Client: What surface of the target, orotidine 5'-phosphate decarboxylase from Bacillota, does my 65-residue minibinder cover?

The target is: MKGLEHSIFLDLKLHDIPNTVRSAMSVLGTFGVDMVTVHAAGGVEMMREAKKVLGDKAKLVAVTQLTSTSEADMRDCQNIQTTVSESVVNYACKAKEAGLDGVVCSAQEVKLIKAATSEDFLCVTPGIRPAGSEIGDQKRVMTPQEAHQIGSDYIVVGRPITRAGDPVAAYRAIKTEWIDG

The starting binder is: RRYNDIEVDLSALEGSALLEVLAYAPNDDRLWVQIGPPKDASLAEIRAAVEDVREIFRRARELAQ

This is the structural model for those sequences.
């Protein structure tokens, strides 16, 4: 029987030339963390070098498009003339080609990514809120139950847990909502 | 029952500029803690944040005994 156990998601979003990311990742691999992020936009060589040095010490996932990036910014600033979903799927395919374990994506993209890669390719979905929580922005927000139903492997829930009057109870409620989906 | 039923003082997580968000996986009984450091955090600062998280859980485990 295990006591209290935890895992660490080190969400650094590393993005640099391949040698720099490789060097940082070799140090990070000694920290005993369980998941680390890089940016897919850094390219296949950068991602491959990061995965090579990290090995099996932790999961390596790539951020695809940041949720703050609009389609207009993607087209104008990044010069990517596709839809956001198409860009995200392409980044996921390149992350898989580089040997990564998965990606960070919006919940809406999970099914498209799994179809283009595999059911085993991890999808980490931020921006999940429990049913009935405050909806501060005007974008549609997915619940833990819905994220589970679409095939998300990890969800990221922030303020609904950290700002709750009883954060442990909030965490348990989210876990229950996830499992019941 | 399915997650270890212990009291964890998560207020310490809110006090760290490097600690934010809990990640959760459905087939994993472990509590996932996301660390999202400031842009310019050094590797030494990142290591310190990882050790802070471990100490919070180490202490919580001791209190649950």
């Amino acid at each position: 029987m295990k006591g209290l156990e935890h895992s660490i998601f080190l969400d650094l979003k590393l993005h640099d030339i391949p040698n720099t990311v490789r060097s940082a990742m070799s140090v990070l691999g000694t920290f005993g963390v369980d998941m680390v992020t890089v940016h897919a936009a850094g390219g296949v060589e950068m991602m491959r070098e990061a995965k090579k040095v990290l090995g099996d010490k932790a999961k390596l996932v790539a951020v695809t498009q940041l949720t703050s990036t609009s389609e207009a910014d993607m087209r104008d600033c990044q010069n990517i003339q596709t839809t956001v979903s198409e860009s995200v799927v392409n980044y996921a395919c390149k992350a898989k080609e580089a040997g990564l374990d998965g990606v960070v994506c919006s919940a809406q993209e999970v099914k498209l990514i799994k179809a283009a890669t595999s059911e085993d390719f991890l999808c980490v979905t931020p921006g999940i809120r429990p049913a009935g929580s405050e909806i501060g922005d005007q974008k549609r927000v997915m619940t833990p139950q819905e994220a589970h139903q679409i095939g998300s492997d990890y969800i990221v829930v922030g303020r609904p847990i950290t700002r709750a009057g009883d954060p442990v109870a909030a965490y348990r409620a989210i876990k229950t909502e996830w499992i019941d989906g | 029952r399915r997650y270890n039923d212990i009291e964890v003082d998560l207020s310490a997580l809110e006090g760290s500029a490097l600690l934010e968000v809990l990640a959760y996986a459905p087939n994993d009984d472990r509590l996932w803690v996301q660390i999202g450091p400031p842009k310019d955090a050094s590797l030494a600062e990142i290591r310190a944040a990882v050790e802070d998280v471990r100490e919070i859980f180490r202490r919580a485990r001791e209190l649950a005994q």

Consultant: It covers a largely hydrophobic stretch of strands and flanking helices. Its second strand pairs with target S7 to D11, its first helix lies against Y154 to G158, and its second helix meets V27, L28 and F31. Every structure here, and every verdict on binding, is computed rather than measured.

Client: Should the E7V+E14L mutant be considered a downgrade from the starting design?

Consultant: No, it is a predicted upgrade and becomes the running best. Binder E7 has no stable contact, whereas V7 rests against target F9, Y154 and V156 and forms backbone hydrogen bonds with I155 and V157 in a shifted pose. Position 14 loses its faint touch on target T162 and R163. Valine suits strands and greasy surfaces, so it is the likelier cause, though neither mutation is tested alone.

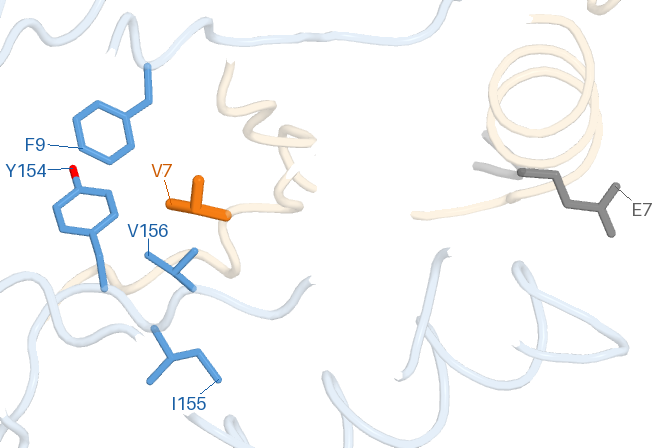
E7V near target F9, Y154, I155 and V156, with the old binder overlaid on the new pose, the old side chain gray, the new one orange and target residues blue. In every panel, a dashed line is a polar contact in that particular model; the text follows the consensus of the predictions, so the two can differ.

Client: Is the interaction likely to be reinforced by L22A+L31V?

Consultant: No, it is predicted to stay as is, so the running best stands. Binder L22 only grazes target L4, leaving alanine little to lose. V31 keeps leucine's contact with target Y171 and its backbone bonds to E5 and S7.

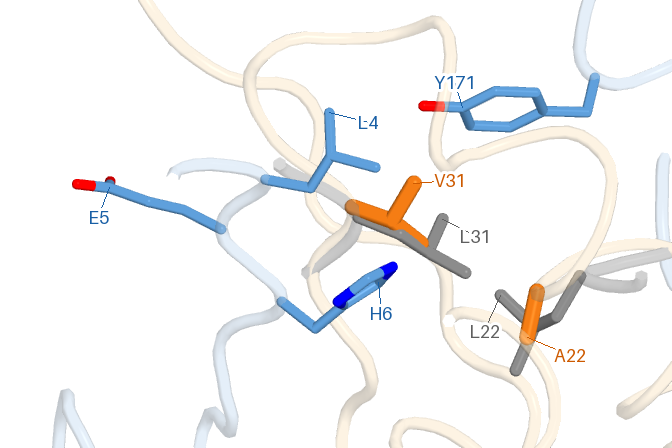
L22A and L31V with target L4, E5, H6 and Y171.

Client: Could V8A weaken the interaction?

Consultant: Unlikely; predicted binding stays similar, and the mutation is not adopted. Alanine gives up valine's contacts with target I161 and Y171, but the pose shifts and the binder picks up D166 and P167, which may compensate.

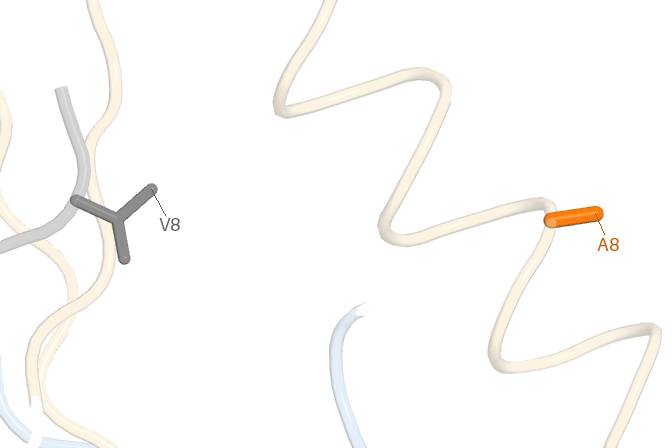
V8A, with the old binder overlaid on the new pose and no target residue near enough to draw.

Client: Comment on whether R1Y favours or disfavours binding.

Consultant: It disfavours binding in the prediction. Neither residue holds a steady contact with the target. Binder N4 and I6 lose touch with target W178, but the contacts don't explain why.

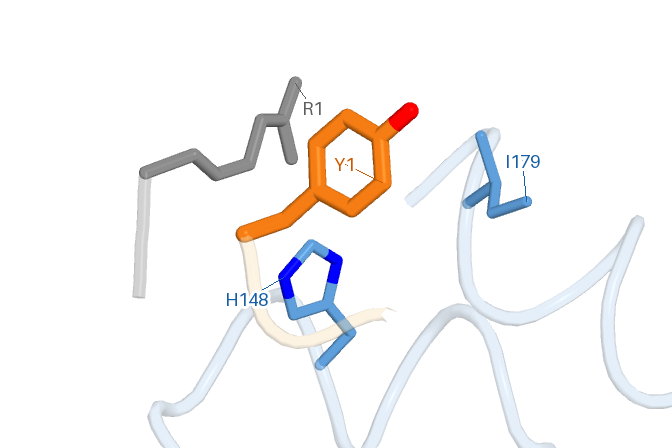
R1Y with target H148 and I179.

Client: Could you tell me whether I6R+L31S tends to improve or spoil binding?

Consultant: It is predicted to spoil it, and the mutant cannot be placed reliably on the target. In the running best, binder I6 nestles among target I155, V157, Y171, I174, K175 and W178, while L31 also leans on Y171. A charge and a small polar group probably suit these hydrophobic sites poorly, but either could be responsible.

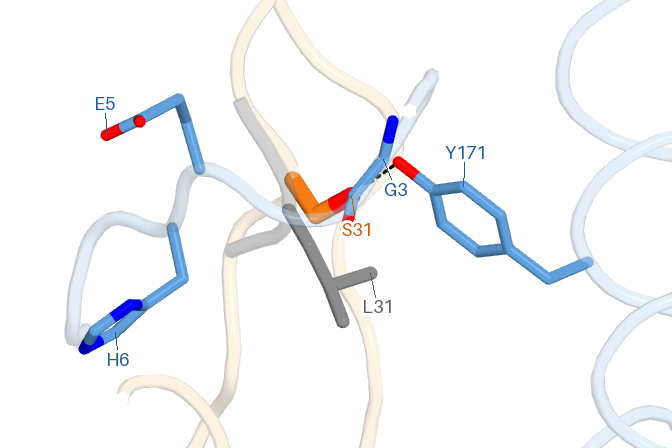
L31S with target G3, E5, H6 and Y171.

Client: Would you keep V8T+R54M or drop it?

Consultant: Drop it; predicted binding suffers. T8 loses target I161 and Y171 as the pose moves. M54 touches target I8 and G32 but cannot make arginine's hydrogen bonds to the backbone of F31 and G32. Since V8A loses the same contacts harmlessly, I suspect R54M, although threonine's polarity could also matter.

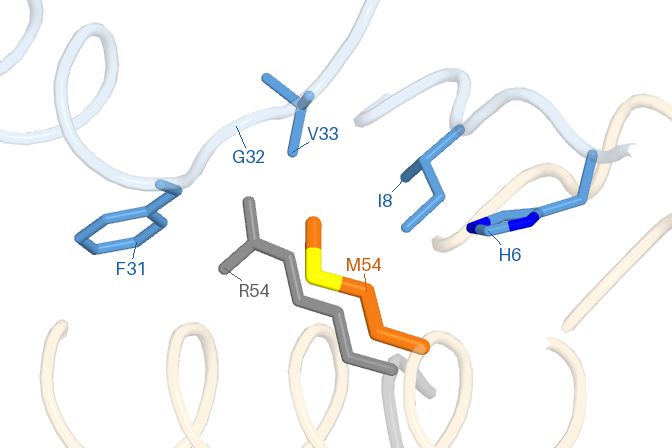
R54M with target H6, I8, F31, G32 and V33.

Client: Is V7L+L43Y a downgrade from the running best?

Consultant: No, it is computed as a lateral move and is not carried forward. The pose shifts, and L7 trades valine's strand pairing and hydrophobic cluster for target V168. Y43 retains target V27 and L28 and adds A24, so gains may offset losses.

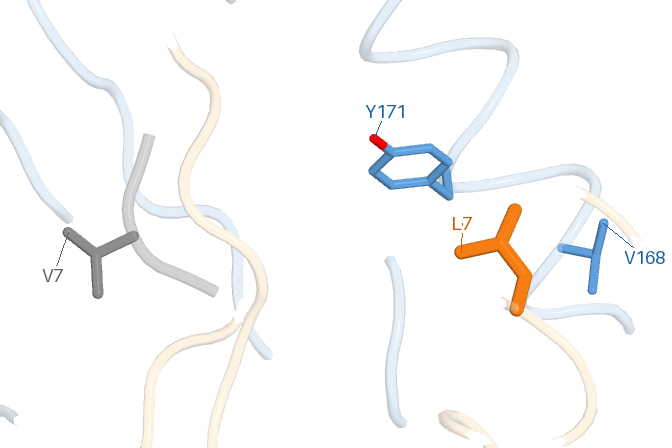
V7L near target V168 and Y171, with the old binder overlaid on the new pose.

Client: Is I46E+A64Y likely to reinforce the interaction?

Consultant: No, it is predicted to undermine it severely, leaving no trustworthy binding arrangement. Binder I46 sits against target L10, L12 and F31, whereas A64 has no lasting contact. Burying a carboxylate in that oily patch is the probable cause, though the mutations are not separated.

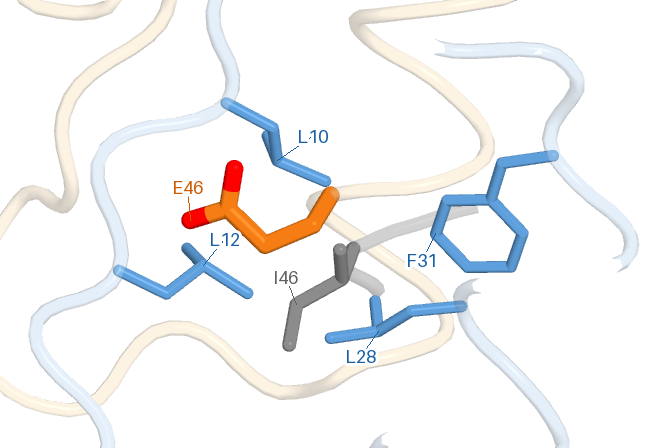
I46E with target L10, L12, L28 and F31.

Client: Could Q34M weaken the interaction?

Consultant: Unlikely; it should strengthen it, by the prediction, and it joins the running best. Binder Q34 touches target F9 and hydrogen-bonds to D11. Methionine gives up that bond but still touches both and also reaches V156. Extra nonpolar contact seems worth more here than the polar bond.

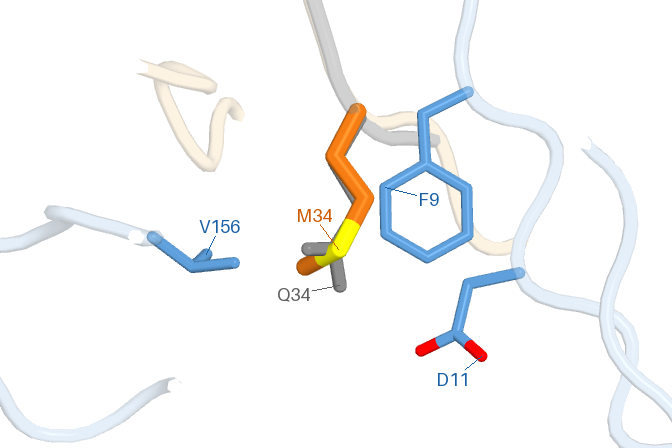
Q34M with target F9, D11 and V156.

Client: Does I35M favour or disfavour binding?

Consultant: Neither, as modelled, so I35 stays. Methionine preserves the backbone bonds to target F9 and D11 and the contact with I8, but loses L10. The intact strand pairing may be why it is tolerated.

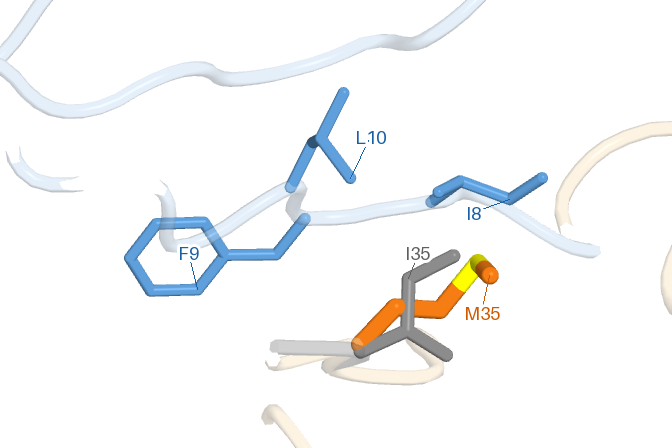
I35M with target I8, F9 and L10.

Client: Does D9Y tend to improve or spoil binding?

Consultant: The prediction is that it spoils it. Binder D9 has a backbone hydrogen bond with target V157, while tyrosine makes no stable contact. The pose shifts, taking binder I6 away from target I155, Y171 and K175.

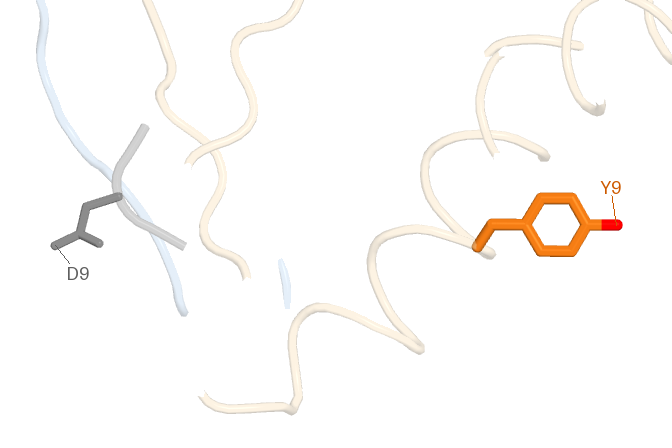
D9Y, with the old binder overlaid on the new pose and no target residue within drawing range.

Client: Would you keep or drop D9S?

Consultant: Drop it; computed binding falls. The bond to target V157 and the same binder I6 contacts vanish. Serine is small, so bulk alone cannot explain the losses at this position.

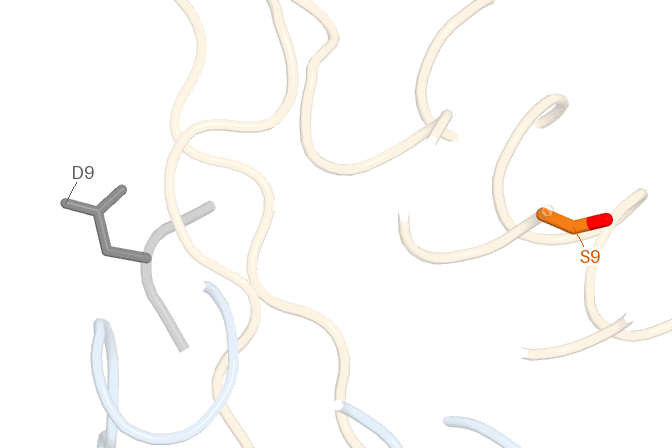
D9S, with the old binder overlaid on the new pose and no target residue close enough to show.

Client: Should D9M+L22Y count as a downgrade?

Consultant: Yes, a predicted downgrade. M9 also loses target V157, and binder I6 is displaced again. Y22 merely brushes target I155 to V157 and Y171, where L22 has no steady contact. Aspartate at position 9 appears to hold the first strand in place, though a backbone bond doesn't explain why that side chain matters.

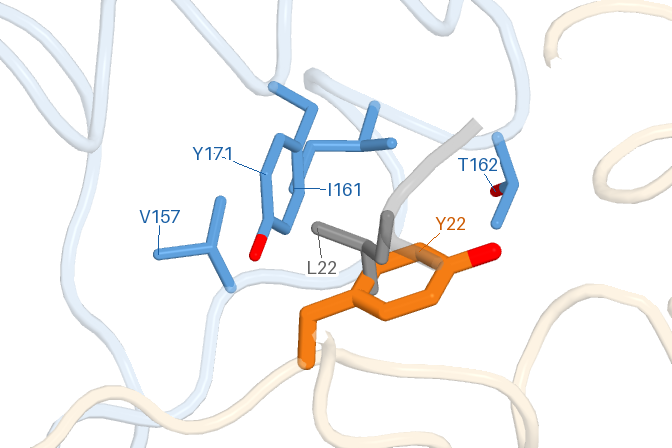
L22Y near target V157, I161, T162 and Y171, with the old binder overlaid on the new pose.

Client: Is the interaction likely to be reinforced by D5Y+R47I?

Consultant: Yes, it is predicted to be reinforced, and both mutations enter the running best. Like aspartate, binder Y5 touches target Y154, but it adds backbone pairing with D153 and I155 and a backbone hydrogen bond to W178. I47 touches target F31 just as arginine does. Some bonds to target S7 are lost. The longer strand pairing plausibly drives the gain, but neither mutation is isolated.

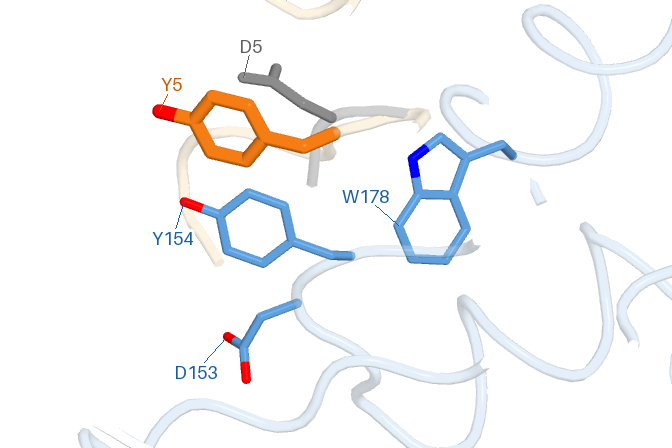
D5Y with target D153, Y154 and W178.

Client: Could R30T+L43F weaken the interaction?

Consultant: Yes, the modelled interaction weakens. Binder position 30 leaves target I179 to touch H6 and bond to the E5 backbone, and binder Y24 loses target Y171 and R172. F43 adds target A24 to V27 and L28, as tyrosine does in an earlier, neutral mutant. That points tentatively to R30T.

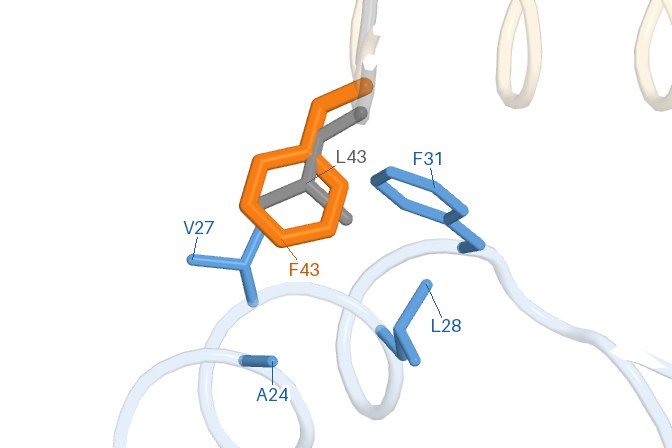
L43F with target A24, V27, L28 and F31.

Client: Does W32M+G36L favour or disfavour binding?

Consultant: It is predicted to disfavour it. Binder W32 spans target S7, I8, F9, D34, M35 and Y154, and methionine keeps all but D34. L36 rests on target D11, which glycine only skims. Losing the broad ring or glycine's flexibility in the loop could each be costly.

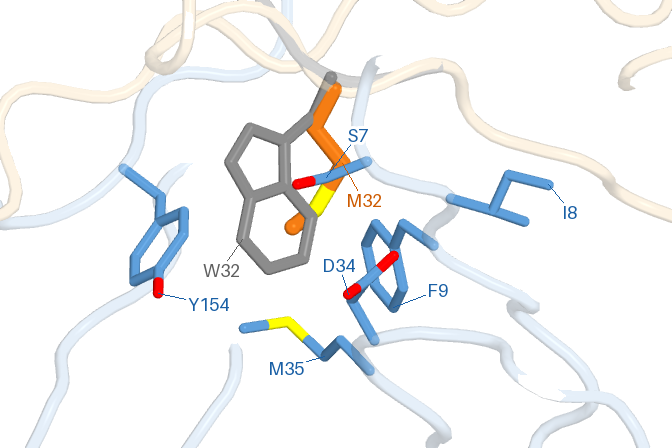
W32M with target S7, I8, F9, D34, M35 and Y154.

Client: Which design comes out best overall?

Consultant: The one carrying D5Y+E7V+E14L+Q34M+R47I. Its predicted binding is far better than the start's, and its interface is modelled with confidence.

Its sequence is: RRYNYIVVDLSALLGSALLEVLAYAPNDDRLWVMIGPPKDASLAEIIAAVEDVREIFRRARELAQ

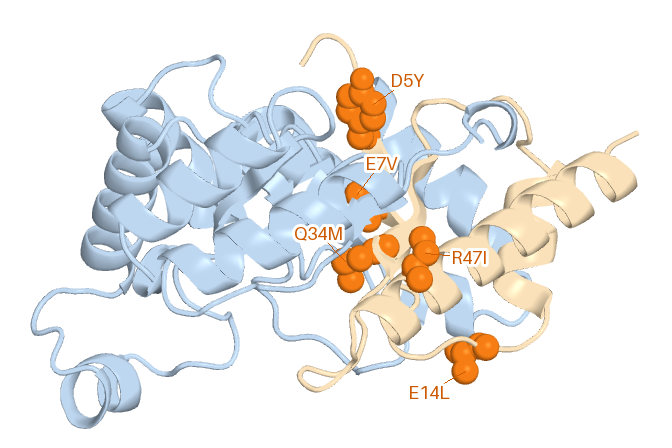
The whole final complex, with the target pale blue, the binder pale orange and side chains that differ from the start as orange spheres.

Client: What does this target want from a binder?

Consultant: The predictions favour backbone pairing with two target strands: binder Y5, V7 and D9 along D153 to V157, and binder V33 and I35 along S7 to D11. They favour hydrophobic side chains around that frame, with binder V7 and M34 against target F9 and V156, I6 against I155, Y171 and W178, and I46 against L10, L12 and F31. Aspartate is preferred at binder position 9. With less certainty, since they change only in pairs, W32, G36, R30 and R54 are worth retaining.

Binder positions 22, 31 and 35 tolerate the modest nonpolar swaps tried. The predictions argue against charges at 6 or 46, against changes that dislodge I6, and against assuming that a residue without contacts, such as R1, is free to change.